Biochemist: Let's talk through a 63-residue minibinder against the RNA polymerase sigma-70 region 4 domain-containing protein from Eubacterium. Here are the two sequences.
Target: MDTKKMFEEYWNNKAKIVLCENLIENRKMDMLPSMTQTLSHAPKGKGNESGVERSVIDRMEDDLIISYTNTMEKAKASITAVDKLLKVLNPKARGIVEERYIEKGTVEEIAEKFDLSVSTVNRTIKNTFETLDRISQYIV
Starting binder: MARRRRRRRITRSLARGLESVVDEMIENLRRTSKDPAAVEHLERKYRRIVRSLIALIEEEAEQ

Co-folded model of the target and the binder:
């Protein structure tokens, strides 16, 4: 398992979940009669201004949302796996990896925060993912 | 100062992720759909949703 890639994709997976949830909620609101009346005060966001039939758009959107629900569940599983992997690390390694990949700190900021050299931070990160790659099958 | 810089980096990462995911969604629709006008309609809708999400996230990060 490439655990470093899982950590690198953490925020992209969060984005998948956020987008899919919002698309599902937007579709639910578009289908409600009372929400249709409310939307009459705002620009029509889903009108068929280009001559495209609403039934075609609705069907395509419903198919797309179904497809991406599976993608969303995979993104959730990946995020859960990252959380589990973090918990098995010793506190120093966990703090450094969290700061780098979750909190988006630079290596230089991490070195300053943990009173380490940049070289030591980079080596700690490398060694941590090498260890996680070996043991991840027993954790996730 | 450091917290604000990190919140901005996280917000930027999420915003880029949202744009990347919608790009992939629309590209897949273009590849598989028989109705390019419907794809164009959904692209406009989804990009509007993404812009609104990014604005909300950026607004929350500045609090």
């Amino acid at each position: 398992m490439d655990t470093k890639k899982m950590f690198e994709e953490y925020w992209n997976n969060k984005a998948k979940i956020v987008l899919c949830e919002n698309l599902i909620e937007n579709r639910k609101m578009d289908m409600l009669p009372s929400m249709t009346q409310t939307l009459s005060h705002a620009p029509k966001g889903k009108g068929n201004e280009s001559g495209v039939e609403r039934s075609v758009i609705d069907r395509m959107e419903d198919d797309l949302i179904i497809s991406y629900t599976n993608t969303m569940e995979k993104a959730k599983a990946s995020i859960t796996a990252v959380d589990k992997l973090l918990k098995v690390l010793n506190p120093k390694a966990r703090g450094i990896v969290e700061e780098r990949y979750i909190e988006k700190g630079t290596v230089e900021e991490i070195a300053e925060k943990f009173d380490l050299s940049v070289s030591t931070v980079n080596r700690t990160i490398k060694n941590t993912f090498e260890t996680l790659d070996r043991i991840s099958q027993y954790i996730v | 100062m450091a917290r604000r810089r990190r919140r901005r980096r996280i917000t930027r990462s999420l915003a880029r992720g949202l744009e990347s995911v919608v790009d992939e969604m629309i590209e897949n629709l273009r590849r598989t759909s028989k109705d390019p006008a419907a794809v164009e309609h959904l692209e406009r809708k989804y990009r509007r949703i993404v812009r609104s999400l990014i604005a909300l996230i950026e607004e929350e990060a500045e609090q």
What does the site look like?

Structural biologist: The modelled binder lays two helices across the target. Helix 1 begins near an acidic stretch, the target's E99, E103 and E109, with the target's W11 close by, and runs on over the target's A15, L19, L23 and L64. Helix 2 covers the target's I57, M60 and E61, then L23, N26 and L19, and ends near V18 and N22. So the surface is greasy in the middle with charge around it. The structures and the binding verdicts alike are computed estimates of interface quality; no experiment stands behind them.

Biochemist: Start with V50 on helix 2, which sits against the target's L19. Does V50A weaken or strengthen binding to the target?

Structural biologist: Neither; binding is predicted to hold steady, and the parent sequence stays as it is. V50 touches L19, while the smaller A50 makes no lasting contact with the target. That small greasy contact is apparently one the interface can spare.

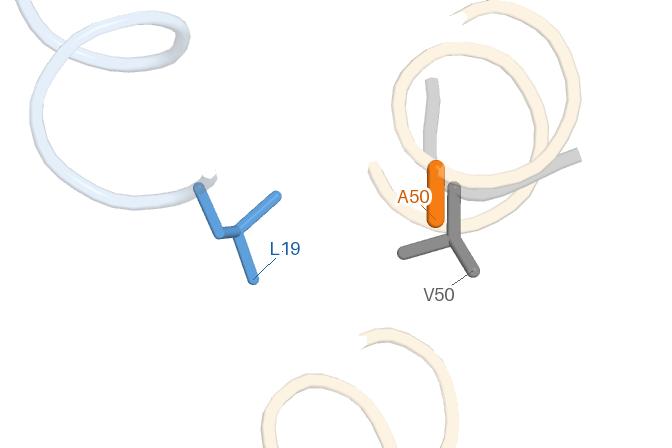
Close-up of V50A beside the target's L19, with the old side chain in gray, the new one in orange and the target in blue. In every panel, a dashed line is a polar contact in that particular model; the text follows the consensus of the predictions, so the two can differ.

Biochemist: Now A38, near the start of helix 2, where it meets the target's M60. Does the A38V mutant bind the target less or more avidly than the parent sequence?

Structural biologist: About equally avidly, by prediction, so the edit isn't carried forward. V38 keeps M60 and adds the target's V56 and I57, but the binder's L42 loses its own contact with I57. The new contact may simply stand in for the old one.

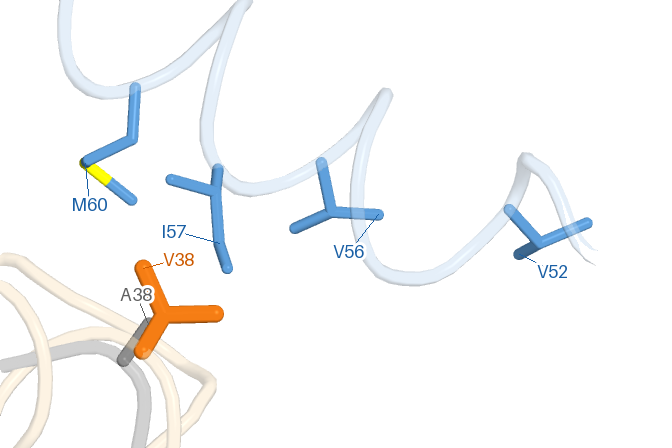
Close-up of A38V with the target's V52, V56, I57 and M60.

Biochemist: L18 lies mid-helix 1, against the target's A15 and L19. Is the L18N mutant worth synthesizing if my goal is tighter binding?

Structural biologist: No, it is predicted to bind far worse, and L18 stays. Leucine fills in against A15 and L19; N18 only grazes them, and the binder's S13 also loses the target's W11. A likely reason is that a polar amide is a poor match for a greasy surface.

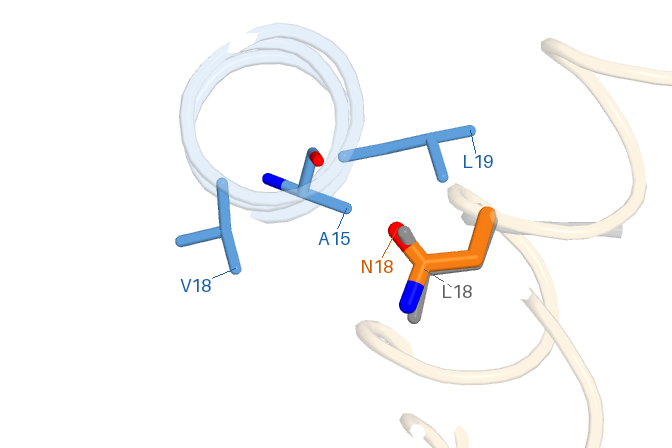
Close-up of L18N with the target's A15, V18 and L19.

Biochemist: Same position, but nonpolar this time. Is the L18A mutant predicted to be the better binder here?

Structural biologist: No, it is predicted to be worse, though not by as much as L18N. A18 still meets L19 but gives up A15. Elsewhere, the binder's S13 loses W11 and its I10 loses E103. Alanine is greasy but short, so the position seems to need leucine's bulk as well as its nonpolar character. The parent sequence is unchanged.

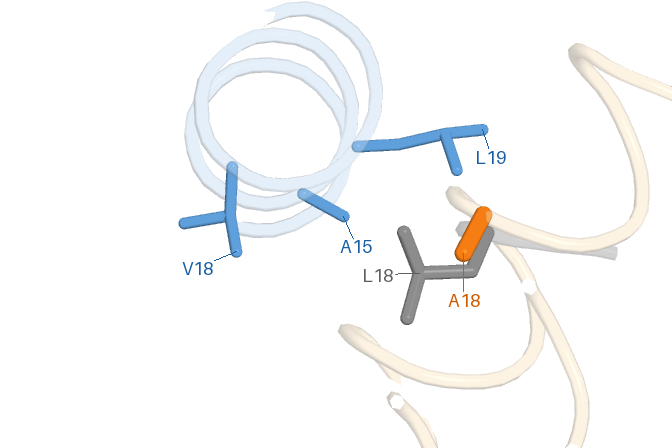
Close-up of L18A with the target's A15, V18 and L19.

Biochemist: On to Y46 in helix 2, which contacts the target's L23, E61 and L64 and hydrogen-bonds to E61. Does Y46N weaken or strengthen binding?

Structural biologist: It weakens it, and the predicted loss is large; Y46 is kept. N46 finds a hydrogen bond to the target's Y68, but all the tyrosine's contacts with L23, E61 and L64 go, and the binder's K45 loses its hydrogen bond to the target's N26. One new polar contact probably can't repay the loss of a large aromatic side chain.

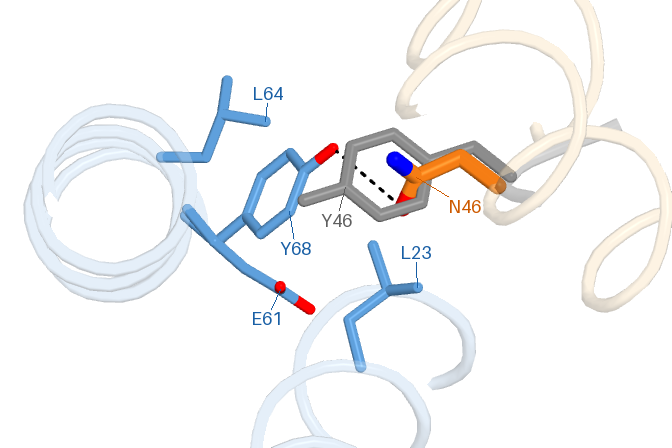
Close-up of Y46N with the target's L23, E61, L64 and Y68.

Biochemist: And with the side chain cut back to a methyl group, does the Y46A mutant bind less or more avidly than the parent sequence?

Structural biologist: Less avidly, according to the model, so the tyrosine remains. A46 keeps only a faint touch on L23, with E61 and L64 out of reach. The binder's L42 also loses I57, and its I49 loses L23. Alanine is presumably too small to cover this patch.

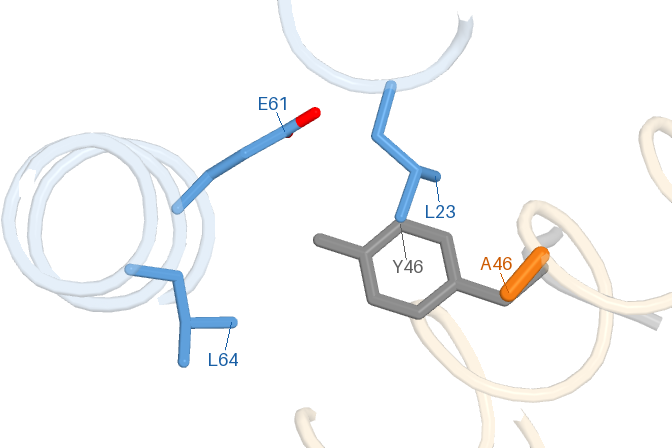
Close-up of Y46A with the target's L23, E61 and L64.

Biochemist: R5 is near the start of helix 1, in a salt bridge with the target's E109. Is the R5H mutant worth synthesizing for tighter binding?

Structural biologist: Probably not; predicted binding looks unchanged, and the parent sequence keeps R5. H5 has no lasting contact with the target, so the salt bridge is gone. The binder's R9 also pairs with E109 in the starting model, which may be why R5 can be spared.

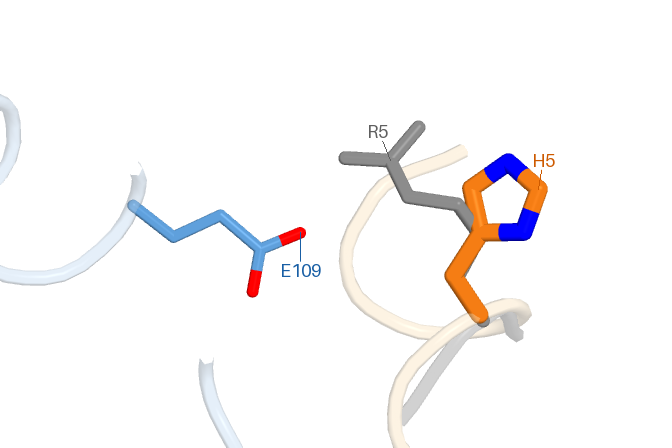
Close-up of R5H with the target's E109.

Biochemist: L53 is toward the far end of helix 2, against the target's V18 and N22. Is L53Y predicted to be the better binder?

Structural biologist: No, it is predicted to be worse, and L53 stays. Y53 still touches V18 but loses N22. The bulky, more polar tyrosine seems to suit this spot less well than a compact aliphatic side chain.

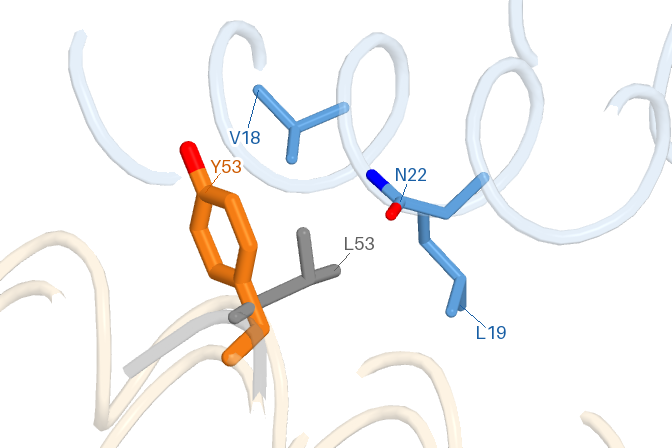
Close-up of L53Y with the target's V18, L19 and N22.

Biochemist: N28, late in helix 1, hydrogen-bonds to the target's Y68. Does N28S weaken or strengthen binding?

Structural biologist: Neither, as far as the prediction can tell, so N28 is left in place. S28 is shorter and makes no lasting contact with the target. Losing the hydrogen bond to Y68 carries no visible penalty, so that bond probably contributes little.

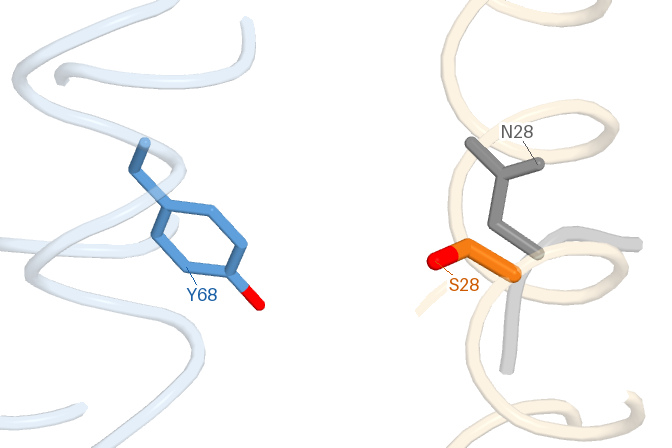
Close-up of N28S with the target's Y68.

Biochemist: M25, also on helix 1, reaches the target's L19, L23, L64 and Y68. Would the M25W mutant bind less or more avidly than the parent sequence?

Structural biologist: Less avidly, the model suggests, and M25 is retained. W25 keeps L19, L23 and Y68 and picks up C20 and T71, yet it drops L64, and the binder's Y46 loses its hydrogen bond to E61. The larger side chain gains neighbours without gaining predicted affinity; perhaps its bulk disturbs the contacts around it.

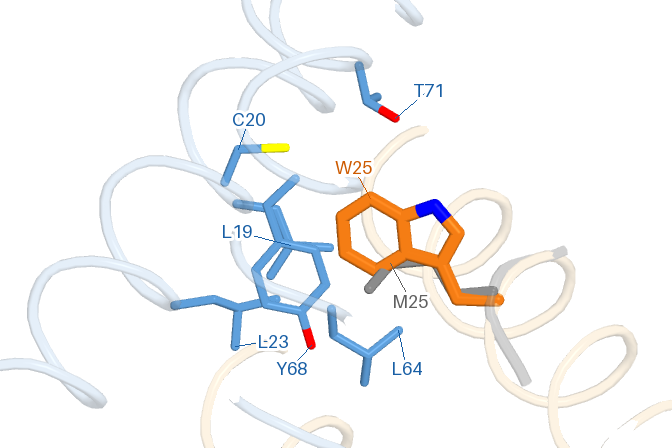
Close-up of M25W with the target's L19, C20, L23, L64, Y68 and T71.

Biochemist: Back to position 5, now keeping the positive charge. Is the R5K mutant worth synthesizing if I want tighter binding?

Structural biologist: Probably not; its predicted binding matches the parent sequence, which stands. K5 has the right charge for E109 but only brushes against it, where arginine forms a salt bridge. As with histidine, weakening this contact appears to cost nothing.

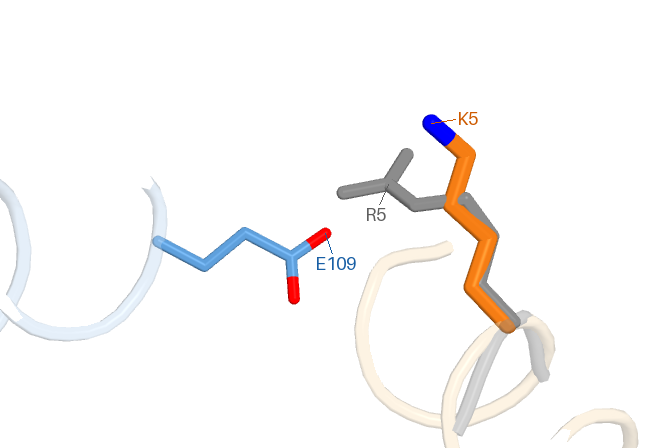
Close-up of R5K with the target's E109.

Biochemist: Position 46 again, this time with a rigid residue. Is Y46P predicted to be the better binder?

Structural biologist: No, it is predicted to be far worse, so Y46 stays. P46 still meets L23, but E61 and L64 are lost, and the binder's K45 loses its salt bridge with E61. Proline is also a well-known helix breaker, and this position is within helix 2, so the damage may go beyond the missing side chain.

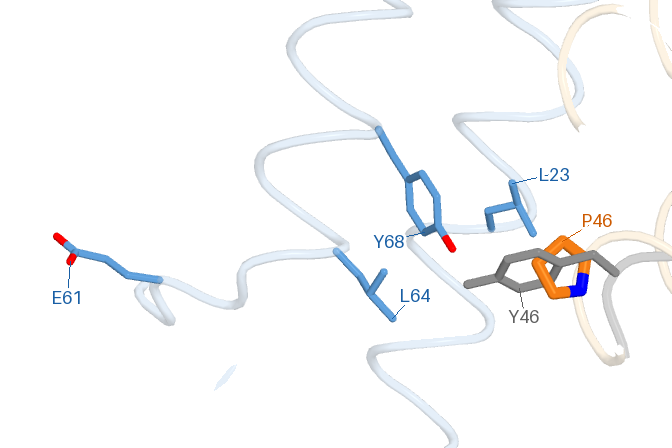
Close-up of Y46P with the target's L23, E61, L64 and Y68.

Biochemist: One more at position 5, with no charge at all. Does R5A weaken or strengthen binding?

Structural biologist: Neither; it is predicted to be level with the parent sequence, and R5 remains. A5 has no lasting contact with the target, and the binder's I49 loses L23 as well. Histidine, lysine and alanine all come out even with arginine, so the R5 salt bridge looks dispensable.

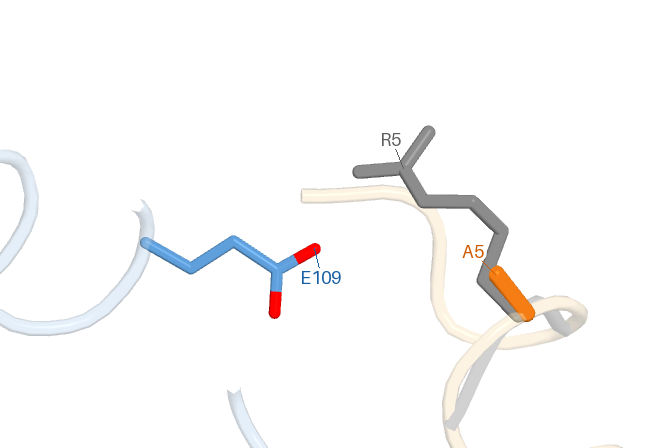
Close-up of R5A with the target's E109.

Biochemist: At position 53, a different aliphatic. Does the L53I mutant bind less or more avidly than the parent sequence?

Structural biologist: Equally avidly, by prediction, and L53 is kept. I53 holds the same two target residues, V18 and N22. Leucine and isoleucine are the same size and equally nonpolar in kind, so the swap is probably a quiet one.

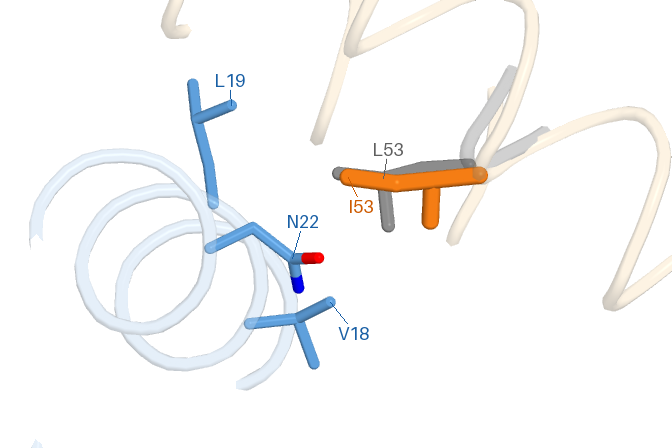
Close-up of L53I with the target's V18, L19 and N22.

Biochemist: S13 is on helix 1, beside the target's W11. Is the S13A mutant worth synthesizing for tighter binding?

Structural biologist: Yes, likely worth it: it is predicted to bind better, and A13 is carried forward into a new parent sequence. The contact with W11 is there before and after, so the contact list alone doesn't explain the gain. One plausible reason is that a nonpolar methyl sits more comfortably against tryptophan than a hydroxyl does.

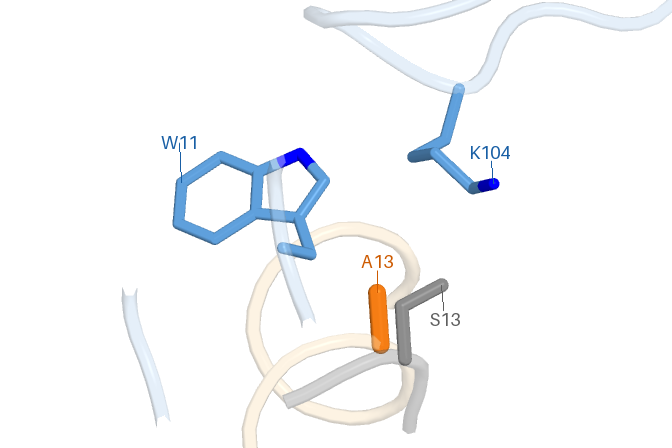
Close-up of S13A with the target's W11 and K104.

Biochemist: With A13 in place, take I10, one turn earlier, which meets the target's W11, E103 and K104. Is I10R predicted to be the better binder?

Structural biologist: Yes, it is predicted to be better, and R10 joins A13 in the parent sequence. R10 still lies against W11 and E103 and now forms a salt bridge with E103, though the contact with K104 goes. Swapping a neutral side chain for a positive one beside a glutamate is the likely source of the gain.

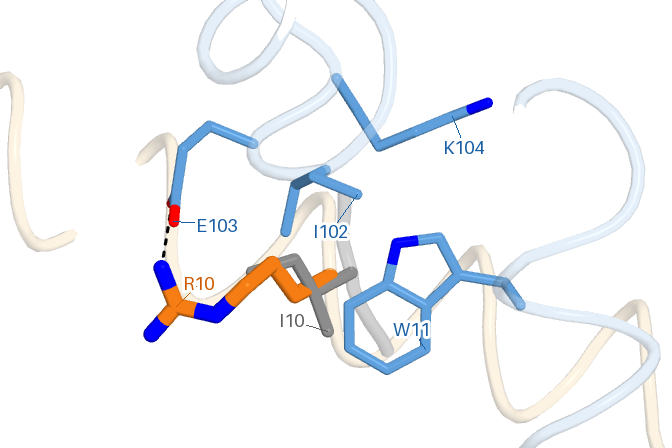
Close-up of I10R with the target's W11, I102, E103 and K104.

Biochemist: Then L29, near the end of helix 1, against the target's M60 and L64. Does L29W weaken or strengthen binding?

Structural biologist: It is predicted to weaken it, so L29 stays. W29 touches the same M60 and L64, but its neighbours suffer: the binder's M25 loses L23, K45 loses its hydrogen bond to N26, and I49 loses N26. The extra bulk probably crowds a spot that leucine already fills.

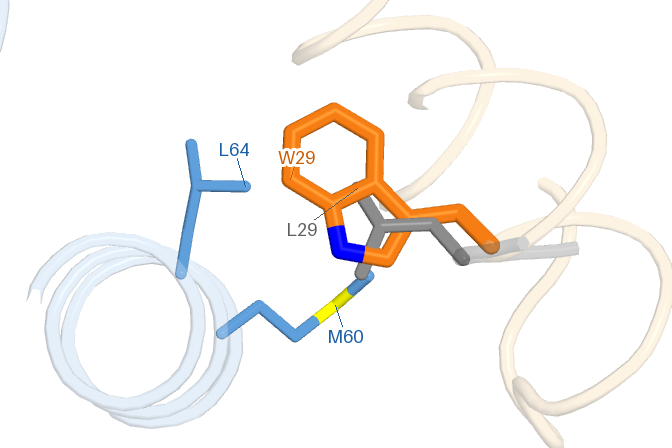
Close-up of L29W with the target's M60 and L64.

Biochemist: So where does that leave the design?

Structural biologist: The best sequence is the starting binder with I10R/S13A, and it is predicted to bind far better than the start.
Final binder: MARRRRRRRRTRALARGLESVVDEMIENLRRTSKDPAAVEHLERKYRRIVRSLIALIEEEAEQ

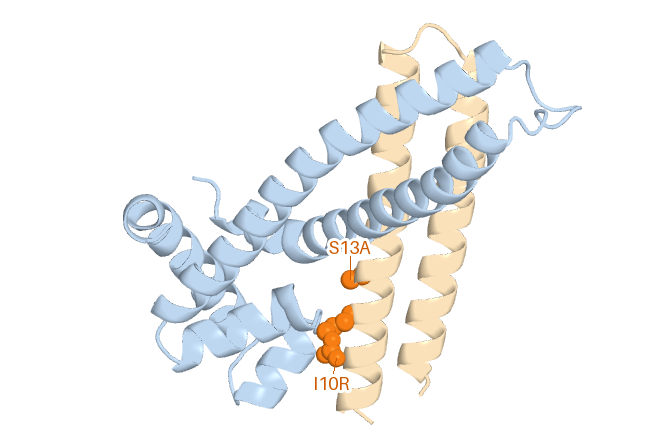
The whole final complex, with the target in pale blue, the binder in pale orange and the side chains that differ from the start as orange spheres.

Biochemist: What does this target want from a binder, then?

Structural biologist: The predictions favor a greasy core with positive charge at one end. In the core, position 18 wants leucine: alanine is too small, and asparagine is worse still. Position 46 wants tyrosine, since asparagine, alanine and proline all lose, though none of them tells us whether the ring or the hydrogen bond to E61 matters more. Position 53 accepts leucine or isoleucine but not tyrosine.

Biochemist: And the charged end?

Structural biologist: Arginine at position 10 is favored beside the target's E103, and alanine at 13 beside W11. In the final model, the binder's R6 and R9 also pair with the acidic residues there, but neither was varied, so their worth is untested. The same goes for K45, which pairs with the target's D30 and E61.

Biochemist: What should I avoid, and where do I have freedom?

Structural biologist: Avoid a polar side chain at 18, and proline or a small residue at 46. Don't assume bigger is better either: tryptophan is predicted to hurt at both 25 and 29, where methionine and leucine do well. The freedom lies at 5, 28, 38 and 50, where every edit tried leaves predicted binding about level. A visible contact, even a salt bridge, isn't always one the interface depends on.